# A nanobody against a macrolide ABC transporter ATP-binding protein

The target is the ATP-binding protein of a macrolide ABC transporter from Alicyclobacillaceae. Proteins of this family hydrolyse ATP to drive transport across membranes.

Target sequence: MIQLQQVSKTFKTGQGKVAALENINLAIKQGEFVVMTGPSGSGKSTLLSLIGLLVAPSEGTLRIGPHETSRLNERDKTELRNQKIGFVFQFPGLVNTLTARENVLLPKLFNGKLTAEDGRRADELLAEVGLSDKSDRRPHELSGGEQRRVTLARALINDPDLILADEPTGALDKGNSYRIMELFLRFHRAGKTIFMVTHDPELIAYGNRRLELQNGRIRYDNRAESTNGTIAPTI

Starting nanobody (VHH, 116 residues): QVQLVESGGGLVQPRGSLRLSCAASGFTISGLIMSWYRQAPGKEREMVSTISHDGSFTNYSDSVKGRFTISRDNAKNTVYLHMNSLKPEDTAVYYCNAWLGNFLPWGQGTQVTVSS

The predicted pose of the binder on its target:
């Protein structure tokens, strides 16, 4: 599903280079539920940006499914991103003038005309996240937890293979956080690959693979095959 | 360097106009859905406008619809916000970012102040 081979990312400042990621080697198979932790500034957002095709690696290779991403032009990257990657963020990014249903459909609308099947899919997704009775509500008429569930439905509208989640329960109370995580578990059991970044240690137990990132390097990976000479586990 | 630089703000009279620019460097915006956001003192950052990859679809918050126009020039790696009929309620720091990529670094923003 995802392969990073000797991936590094540096940014150029006015004073020089900043190494955000150094020599990342990571393979994520289809159907994994990865939870990645690490301190502020460790490179978590940079790694998400690479996997999400928002920025290119400085060195090394990144593959998403059968695609070597360095061989894709910007149009192909845009299509791959929209069709194969769903995004869930702490900030919901809902358009306030659109209903929940219309927000779920936005990824389709940004790439063409809507079909009747798209509308039925949006209704199905809203039902799956427990919002079938609120499809006509606008964001200001929804709680923070309900808004977050709309973003989950939106992330799935194109039937992506990969869900990228950045602090998906941030700023939610414990009950709403639990509900969001139960939805992630349901999508994972349905075969989705999930790559989630969080600082909340309670969320680590939801994944079947744990990564720790520190100073731009993977410092821990609990997959046994990864310890056979490429990365040392921590504790 | 991955950077977003907002500019074009200033002090204007009510009903005045401003044109904001957001220049991206270190990455290409042509494949990204881009948004303008604003944050008034003591308030949360809110999205005011969004534009699709090629500019064919735009959306606006109710508070700015009909007064603001979002546009992009992918060849210049830049997004614009044309603000007309400005009101005191539009006073805020304005930022741009990718719609679904908020983990890109935010810029410093550009201050817009509307006073009489």
């Amino acid at each position: 599903m995802i392969q990073l081979q000797q991936v590094s990312k540096t940014f150029k400042t006015g004073q020089g280079k900043v190494a955000a990621l150094e020599n990342i080697n990571l393979a994520i198979k289809q159907g994994e539920f990865v939870v990645m932790t690490g301190p502020s500034g460790s490179g978590k957002s940079t790694l998400l940006s690479l996997i999400g095709l928002l920025v290119a690696p400085s060195e090394g290779t990144l593959r998403i499914g059968p695609h070597e991403t360095s061989r894709l032009n910007e149009r192909d990257k845009t299509e791959l991103r929209n069709q194969k990657i769903g995004f869930v963020f702490q900030f919901p990014g809902l358009v306030n003038t659109l209903t929940a249903r219309e927000n779920v459909l936005l990824p389709k609308l940004f790439n063409g005309k809507l079909t009747a099947e798209d509308g039925r899919r949006a209704d199905e997704l809203l039902a799956e996240v427990g919002l079938s009775d609120k499809s006509d509500r606008r964001p200001h008429e929804l709680s923070g937890g309900e808004q977050r569930r709309v973003t989950l439905a939106r992330a799935l509208i194109n039937d992506p293979d990969l869900i990228l989640a950045d602090e998906p329960t941030g700023a939610l109370d414990k009950g709403n956080s639990y509900r969001i995580m139960e939805l992630f578990l349901r999508f994972h059991r349905a075969g989705k690959t999930i790559f989630m970044v969080t600082h909340d240690p309670e969320l680590i137990a939801y994944g079947n693979r744990r990564l720790e990132l520190q100073n731009g390097r993977i410092r821990y990976d609990n997959r046994a095959e990864s310890t056979n000479g490429t990365i040392a586990p921590t504790i | 360097q991955v950077q977003l630089v907002e500019s074009g703000g200033g002090l204007v009279q009510p009903r005045g106009s401003l044109r904001l620019s957001c220049a991206a460097s270190g990455f290409t915006i042509s494949g990204l859905i881009m948004s303008w956001y604003r944050q008034a003192p003591g308030k949360e950052r809110e999205m005011v406008s969004t534009i699709s990859h090629d500019g064919s679809f735009t959306n606006y918050s109710d508070s700015v619809k009909g007064r603001f126009t979002i546009s992009r020039d992918n060849a210049k790696n830049t997004v614009y916000l044309h603000m007309n009929s400005l009101k005191p309620e539009d006073t805020a720091v304005y930022y741009c970012n990718a719609w679904l990529g908020n983990f890109l670094p935010w810029g410093q923003g550009t201050q817009v102040t509307v006073s009489s």

The site on the target draws on strands (Phe11, Lys12, Phe87, Phe89), loops (Leu54, Phe91, Gly93, Val95, Thr97) and helices (Leu48, Glu74, Thr78, Arg81, Leu109, Phe110, Arg154), mixing hydrophobic surface with polar and charged groups. Numbering runs sequentially along each chain and follows no antibody scheme. All structures and effects of mutations described here come from computer prediction, and none has been measured.

## Step 1: G26Q

Swap in G26Q and the nanobody is predicted to bind more strongly. Gly26, in CDR1, has no side chain and makes no lasting contact. Glutamine reaches the target's Lys12, resting against it and hydrogen bonding to its backbone, while the neighbouring binder residue Phe27 gains contact with target Val55. An amide on a flexible arm suits an exposed backbone group, which probably explains the gain. G26Q is carried forward.

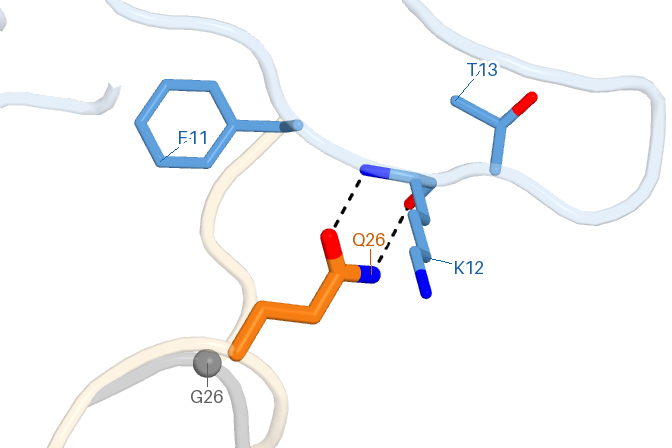
G26Q beside target Phe11, Lys12 and Thr13, with the old residue in gray, the new one in orange and the target's residues in blue. Here and below, any dashes link polar atoms that lie close in one sampled model; the text follows the consensus of the predictions, so the two can differ.

## Step 2: L32P

If L32P is engineered into this binder, the target is expected to find it a far looser partner. Leu32 in CDR1 lies against target Leu54, whereas the proline variant yields no reliable model of the complex. Proline shortens the hydrophobic reach, removes a backbone NH and restricts the chain, so it may distort the loop as well as give up the contact. Leu32 stays.

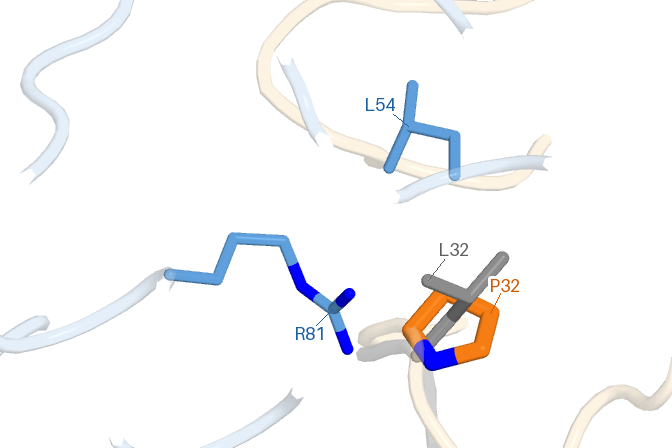
L32P overlaid on the earlier design's pose, near target Leu54 and Arg81.

## Step 3: Q26G/F103Y

Computed for Q26G/F103Y: weaker binding, with no dependable placement on the target. The first mutation removes the glutamine that bonds to target Lys12. The second adds a hydroxyl to CDR3 residue Phe103, which sits among target Leu48, Leu54, Phe87, Phe89, Leu164 and Asp166.

The starting design also has Gly26 and does dock, so tyrosine is the likelier cause of the lost pose. Its hydroxyl may not fit this largely nonpolar pocket. Neither mutation is kept.

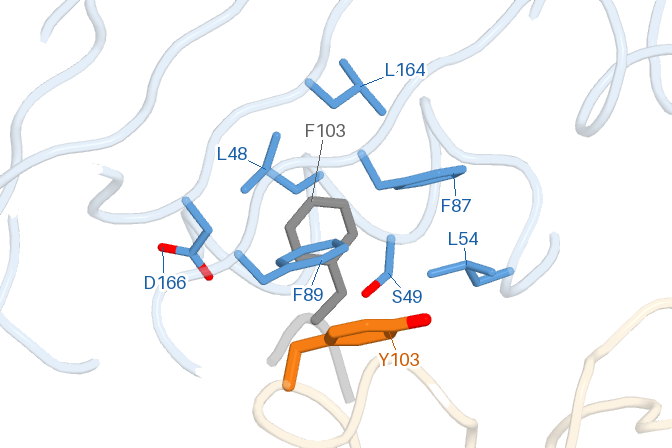
F103Y among target Leu48, Ser49, Leu54, Phe87, Phe89, Leu164 and Asp166.

## Step 4: F27I

Swap in F27I and the modelled binding is much like that of the best design so far. Isoleucine gives up the contact that Phe27 in CDR1 makes with target Val55, and binder Phe103 loses touch with target Asp166. Neither contact appears to contribute much. With nothing gained, Phe27 remains.

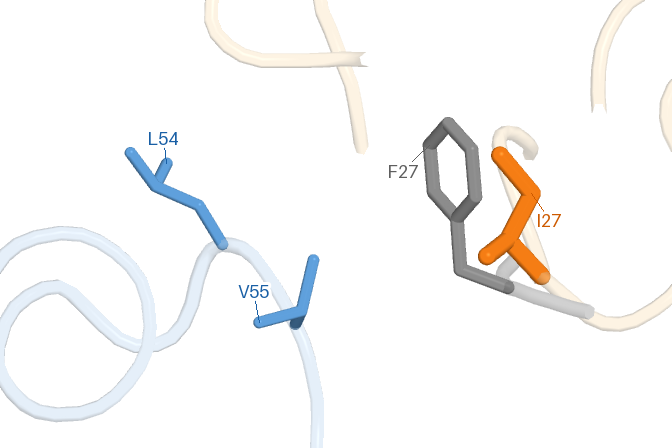
F27I near target Leu54 and Val55.

## Step 5: Q26L/I33V

With Q26L/I33V engineered in, the target is predicted to find the binder a much looser partner, and no convincing complex emerges. Leucine cannot form the side-chain hydrogen bond that Gln26 makes to target Lys12. Valine is one carbon smaller than Ile33, the CDR1 residue that leans on target Phe110. Either loss could matter, and the pair does not tell us which. Both are discarded.

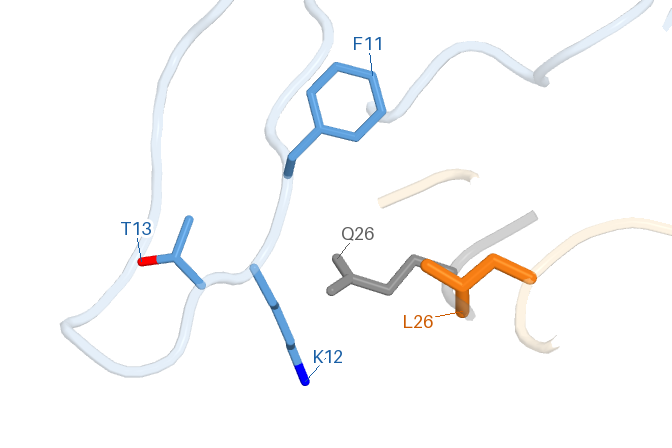
Q26L beside target Phe11, Lys12 and Thr13.

## Step 6: W99L

Computed for W99L: far tighter binding to the target. Trp99 in CDR3 hydrogen bonds to the backbone of target Gly93 and touches Leu106, Pro107, Phe110 and Arg154. The smaller leucine rests only on Gly93 and Val95. Elsewhere, binder Leu100 picks up target Arg154 and Gln26 picks up Phe11, while the contacts of Phe27 with target Val55, and of Gly31 and His53 with target Thr78, disappear.

These contacts alone do not account for so large a gain. One possibility is that the bulky indole keeps the surrounding loops from settling. G26Q/W99L becomes the best design so far.

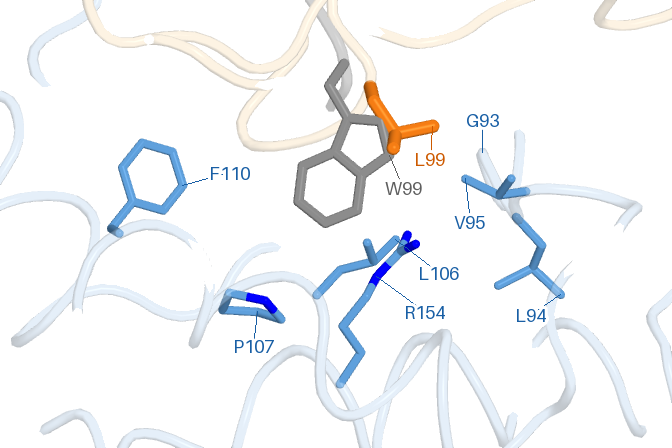
W99L with target Gly93, Leu94, Val95, Leu106, Pro107, Phe110 and Arg154.

## Step 7: H53Y

Swap in H53Y and the nanobody ends up a weaker binder in the prediction. His53 in CDR2 lies against target Phe110. Tyrosine does the same, and binder Phe57 even gains contact with target Leu106, so the contacts offer no clear reason for the decline. His53 is retained.

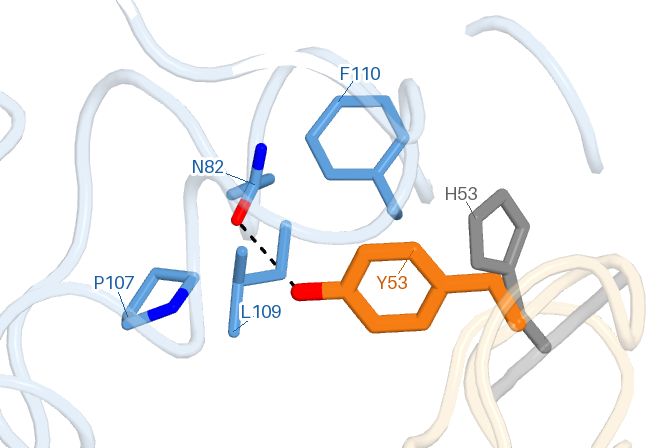
H53Y near target Asn82, Pro107, Leu109 and Phe110.

## Step 8: H53E

If H53E is introduced instead, the target is expected to hold the binder far more loosely. Where histidine rests on target Phe110, glutamate only grazes that ring and Asn82. A carboxylate is costly to strip of water and is a poor match for an aromatic face, which may explain why it fares worse than tyrosine. The mutation is dropped.

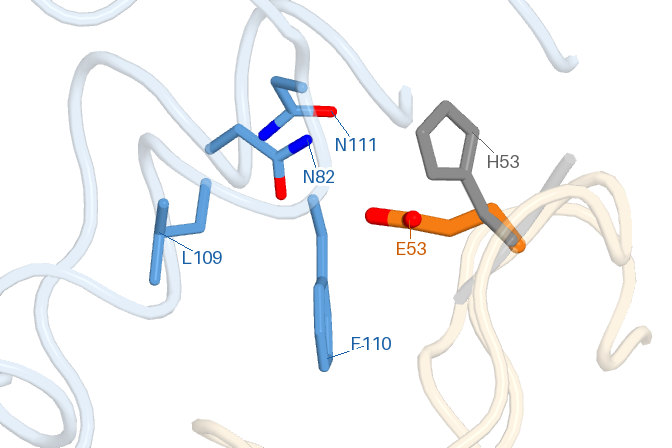
H53E near target Asn82, Leu109, Phe110 and Asn111.

## Step 9: H53E/F103L

Computed for H53E/F103L: weaker binding than the best design so far, though the fall is smaller than with H53E alone. Glu53 now contacts target Thr78 and Phe110. Leu103 keeps target Leu48, Leu54 and Phe89, loses Ser49 and Phe87, and adds Ser45. Binder Leu100 moves from target Arg154 to Leu54 and Phe87, and Phe57 gains target Leu98.

Leucine at 103 seems to permit a rearrangement that partly offsets the glutamate. The pair is not carried forward.

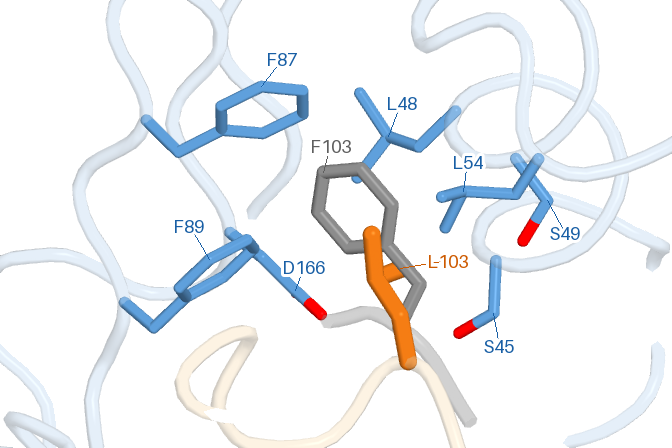
F103L among target Ser45, Leu48, Ser49, Leu54, Phe87, Phe89 and Asp166.

## Step 10: G31R

Swap in G31R and the predicted binding becomes much weaker. Gly31 in CDR1 hydrogen bonds through its backbone to target Arg81. Arginine loses that bond and lies against Thr78, while binder Phe103 loses target Leu54. A long side chain probably pushes the loop away from the helix, and a positive charge near Arg81 may add to the cost. Gly31 stays.

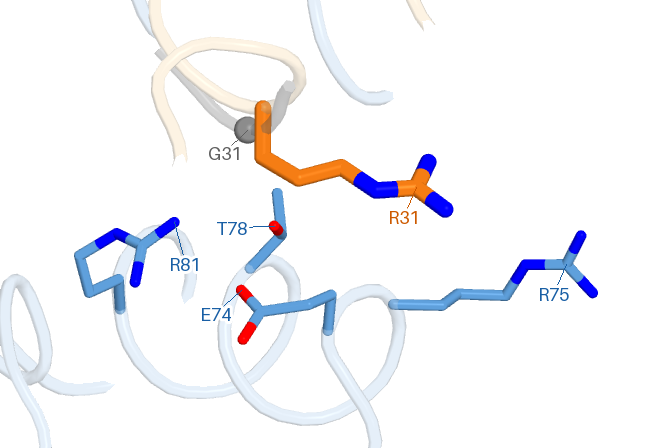
G31R beside target Glu74, Arg75, Thr78 and Arg81.

## Step 11: G101I/N102M

If G101I/N102M is built into CDR3, the target is predicted to find the binder a tighter partner. Gly101 scarcely reaches target Phe89, but isoleucine contacts Leu54, Arg81, Phe87 and Phe89. Methionine keeps the contact Asn102 has with target Phe89 and extends to Phe91. Binder Leu104 also comes to rest on target Leu54.

Both new side chains cover aromatic surface with nonpolar atoms, a plausible source of the gain, although their shares cannot be separated. Both join G26Q/W99L in the best design so far.

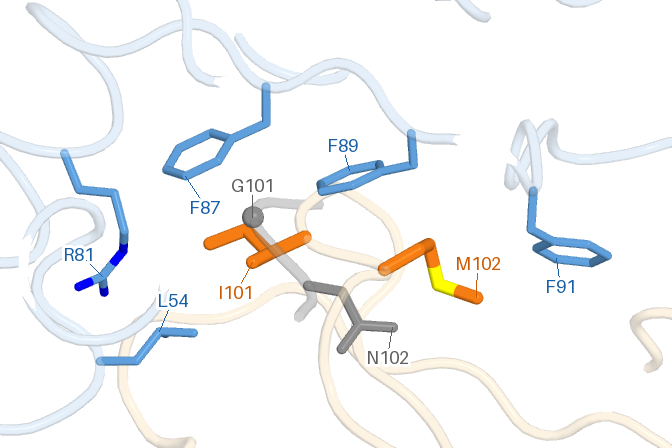
G101I/N102M with target Leu54, Arg81, Phe87, Phe89 and Phe91.

## Step 12: T28D/F103L

Computed for T28D/F103L: essentially unaltered binding. Asp28 in CDR1 touches target Glu74 as threonine does, but brings two negative charges close together. Leu103 keeps target Leu48, Leu54 and Phe87 while losing Ser49, Phe89 and Asp166.

Both mutations look unfavourable, yet the pair is tolerated. Water may screen the charges, and leucine may fill enough of the pocket, but opposing effects could also be cancelling. Thr28 and Phe103 remain.

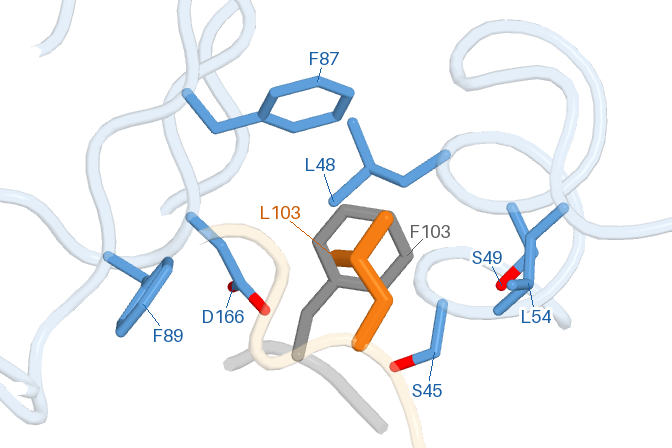
F103L with target Ser45, Leu48, Ser49, Leu54, Phe87, Phe89 and Asp166.

## Step 13: N59M

Swap in N59M and the nanobody is modelled as a weaker binder. Asn59 in CDR2 touches target Val95 and hydrogen bonds to Thr97. Methionine keeps Val95 and adds Leu98, Leu106 and Phe110, but cannot preserve the bond. Binder Ser52, Phe57 and Leu99 gain target Phe110, while His53 loses it and Leu99 leaves target Gly93.

The extra hydrophobic contact apparently fails to repay the lost hydrogen bond and the shifted packing. Asn59 is kept.

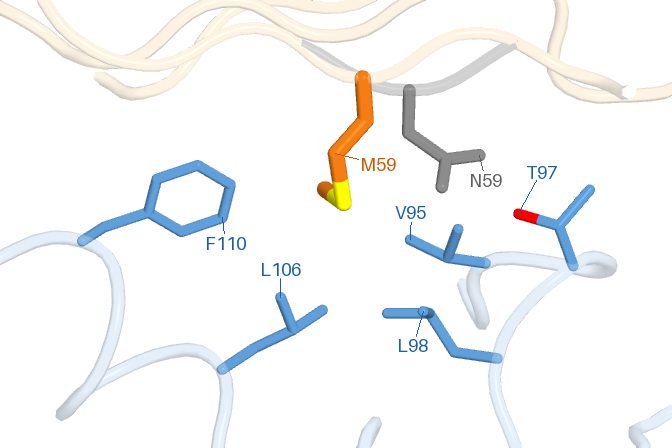
N59M near target Val95, Thr97, Leu98, Leu106 and Phe110.

## Step 14: S30R/G31S

If S30R/G31S is engineered into CDR1, the target is expected to find the binder a looser partner. Ser30 only brushes target Glu74, and arginine makes no lasting contact despite its opposite charge. Ser31 touches target Thr78 and still hydrogen bonds to Arg81. Binder Thr28 loses target Glu74, Phe57 trades target Leu109 for Phe110, Ser52 gains Phe110, and Leu99 gains target Leu106.

Even a small side chain at 31 may shift the loop, but Arg30 could equally be responsible. Neither is adopted.

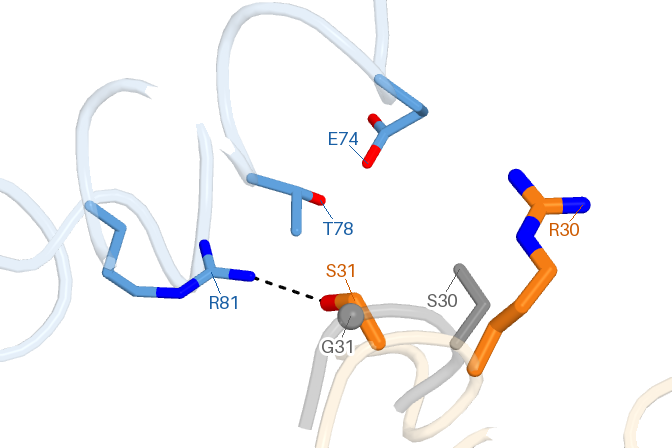
S30R/G31S beside target Glu74, Thr78 and Arg81.

## Step 15: G31L

Computed for G31L: far weaker binding to the target. Leucine contacts target Glu74 and Thr78, but the backbone hydrogen bond from Gly31 to target Arg81 is gone. Since neutral leucine and charged arginine both lose this bond and both fare badly, bulk is the more likely common cause. Gly31 is retained.

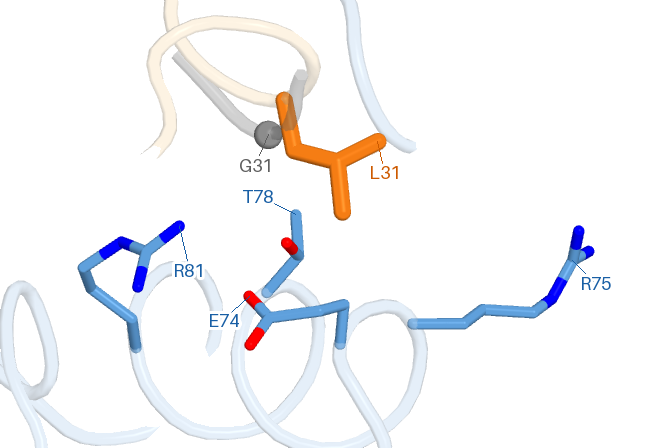
G31L beside target Glu74, Arg75, Thr78 and Arg81.

## The final design

The best design overall carries G26Q/W99L/G101I/N102M. It is predicted to bind far better than the starting nanobody, and its interface is modelled with confidence.

Final sequence: QVQLVESGGGLVQPRGSLRLSCAASQFTISGLIMSWYRQAPGKEREMVSTISHDGSFTNYSDSVKGRFTISRDNAKNTVYLHMNSLKPEDTAVYYCNALLIMFLPWGQGTQVTVSS

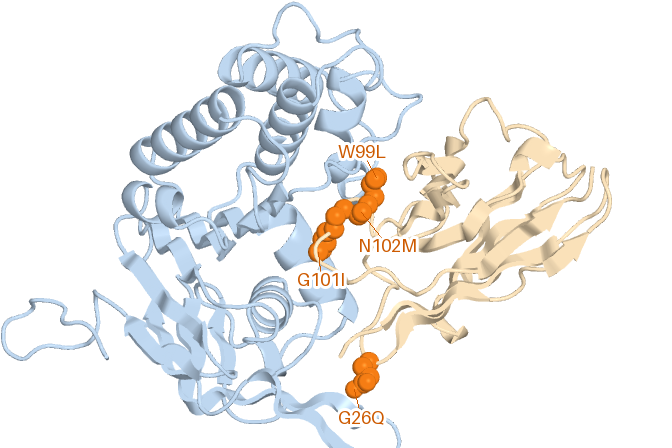
The final complex, with the target in pale blue, the binder in pale orange and the side chains that differ from the start as orange spheres.

## What this target wants from a binder

The predictions favour a hydrophobic CDR3 spread across target Leu48, Leu54, Phe87, Phe89 and Phe91. Binder Ile101 and Met102 serve well as a pair, and position 103 suits phenylalanine, with leucine apparently tolerated and tyrosine suspect. At 99, leucine against target Gly93 and Val95 is strongly preferred to tryptophan.

Around this core, the models favour Gln26 bonding to the backbone of target Lys12, Asn59 bonding to target Thr97, and Gly31 letting the binder backbone reach target Arg81. Leu32 on target Leu54 and His53 on target Phe110 are worth keeping, whereas position 27 accepts either phenylalanine or isoleucine.

The predictions argue against bulk at 31, proline at 32, glutamate or tyrosine at 53, and exchanging the hydrogen bond at 59 for hydrophobic contact. On this surface, a side chain that touches more of the target does not necessarily improve predicted binding.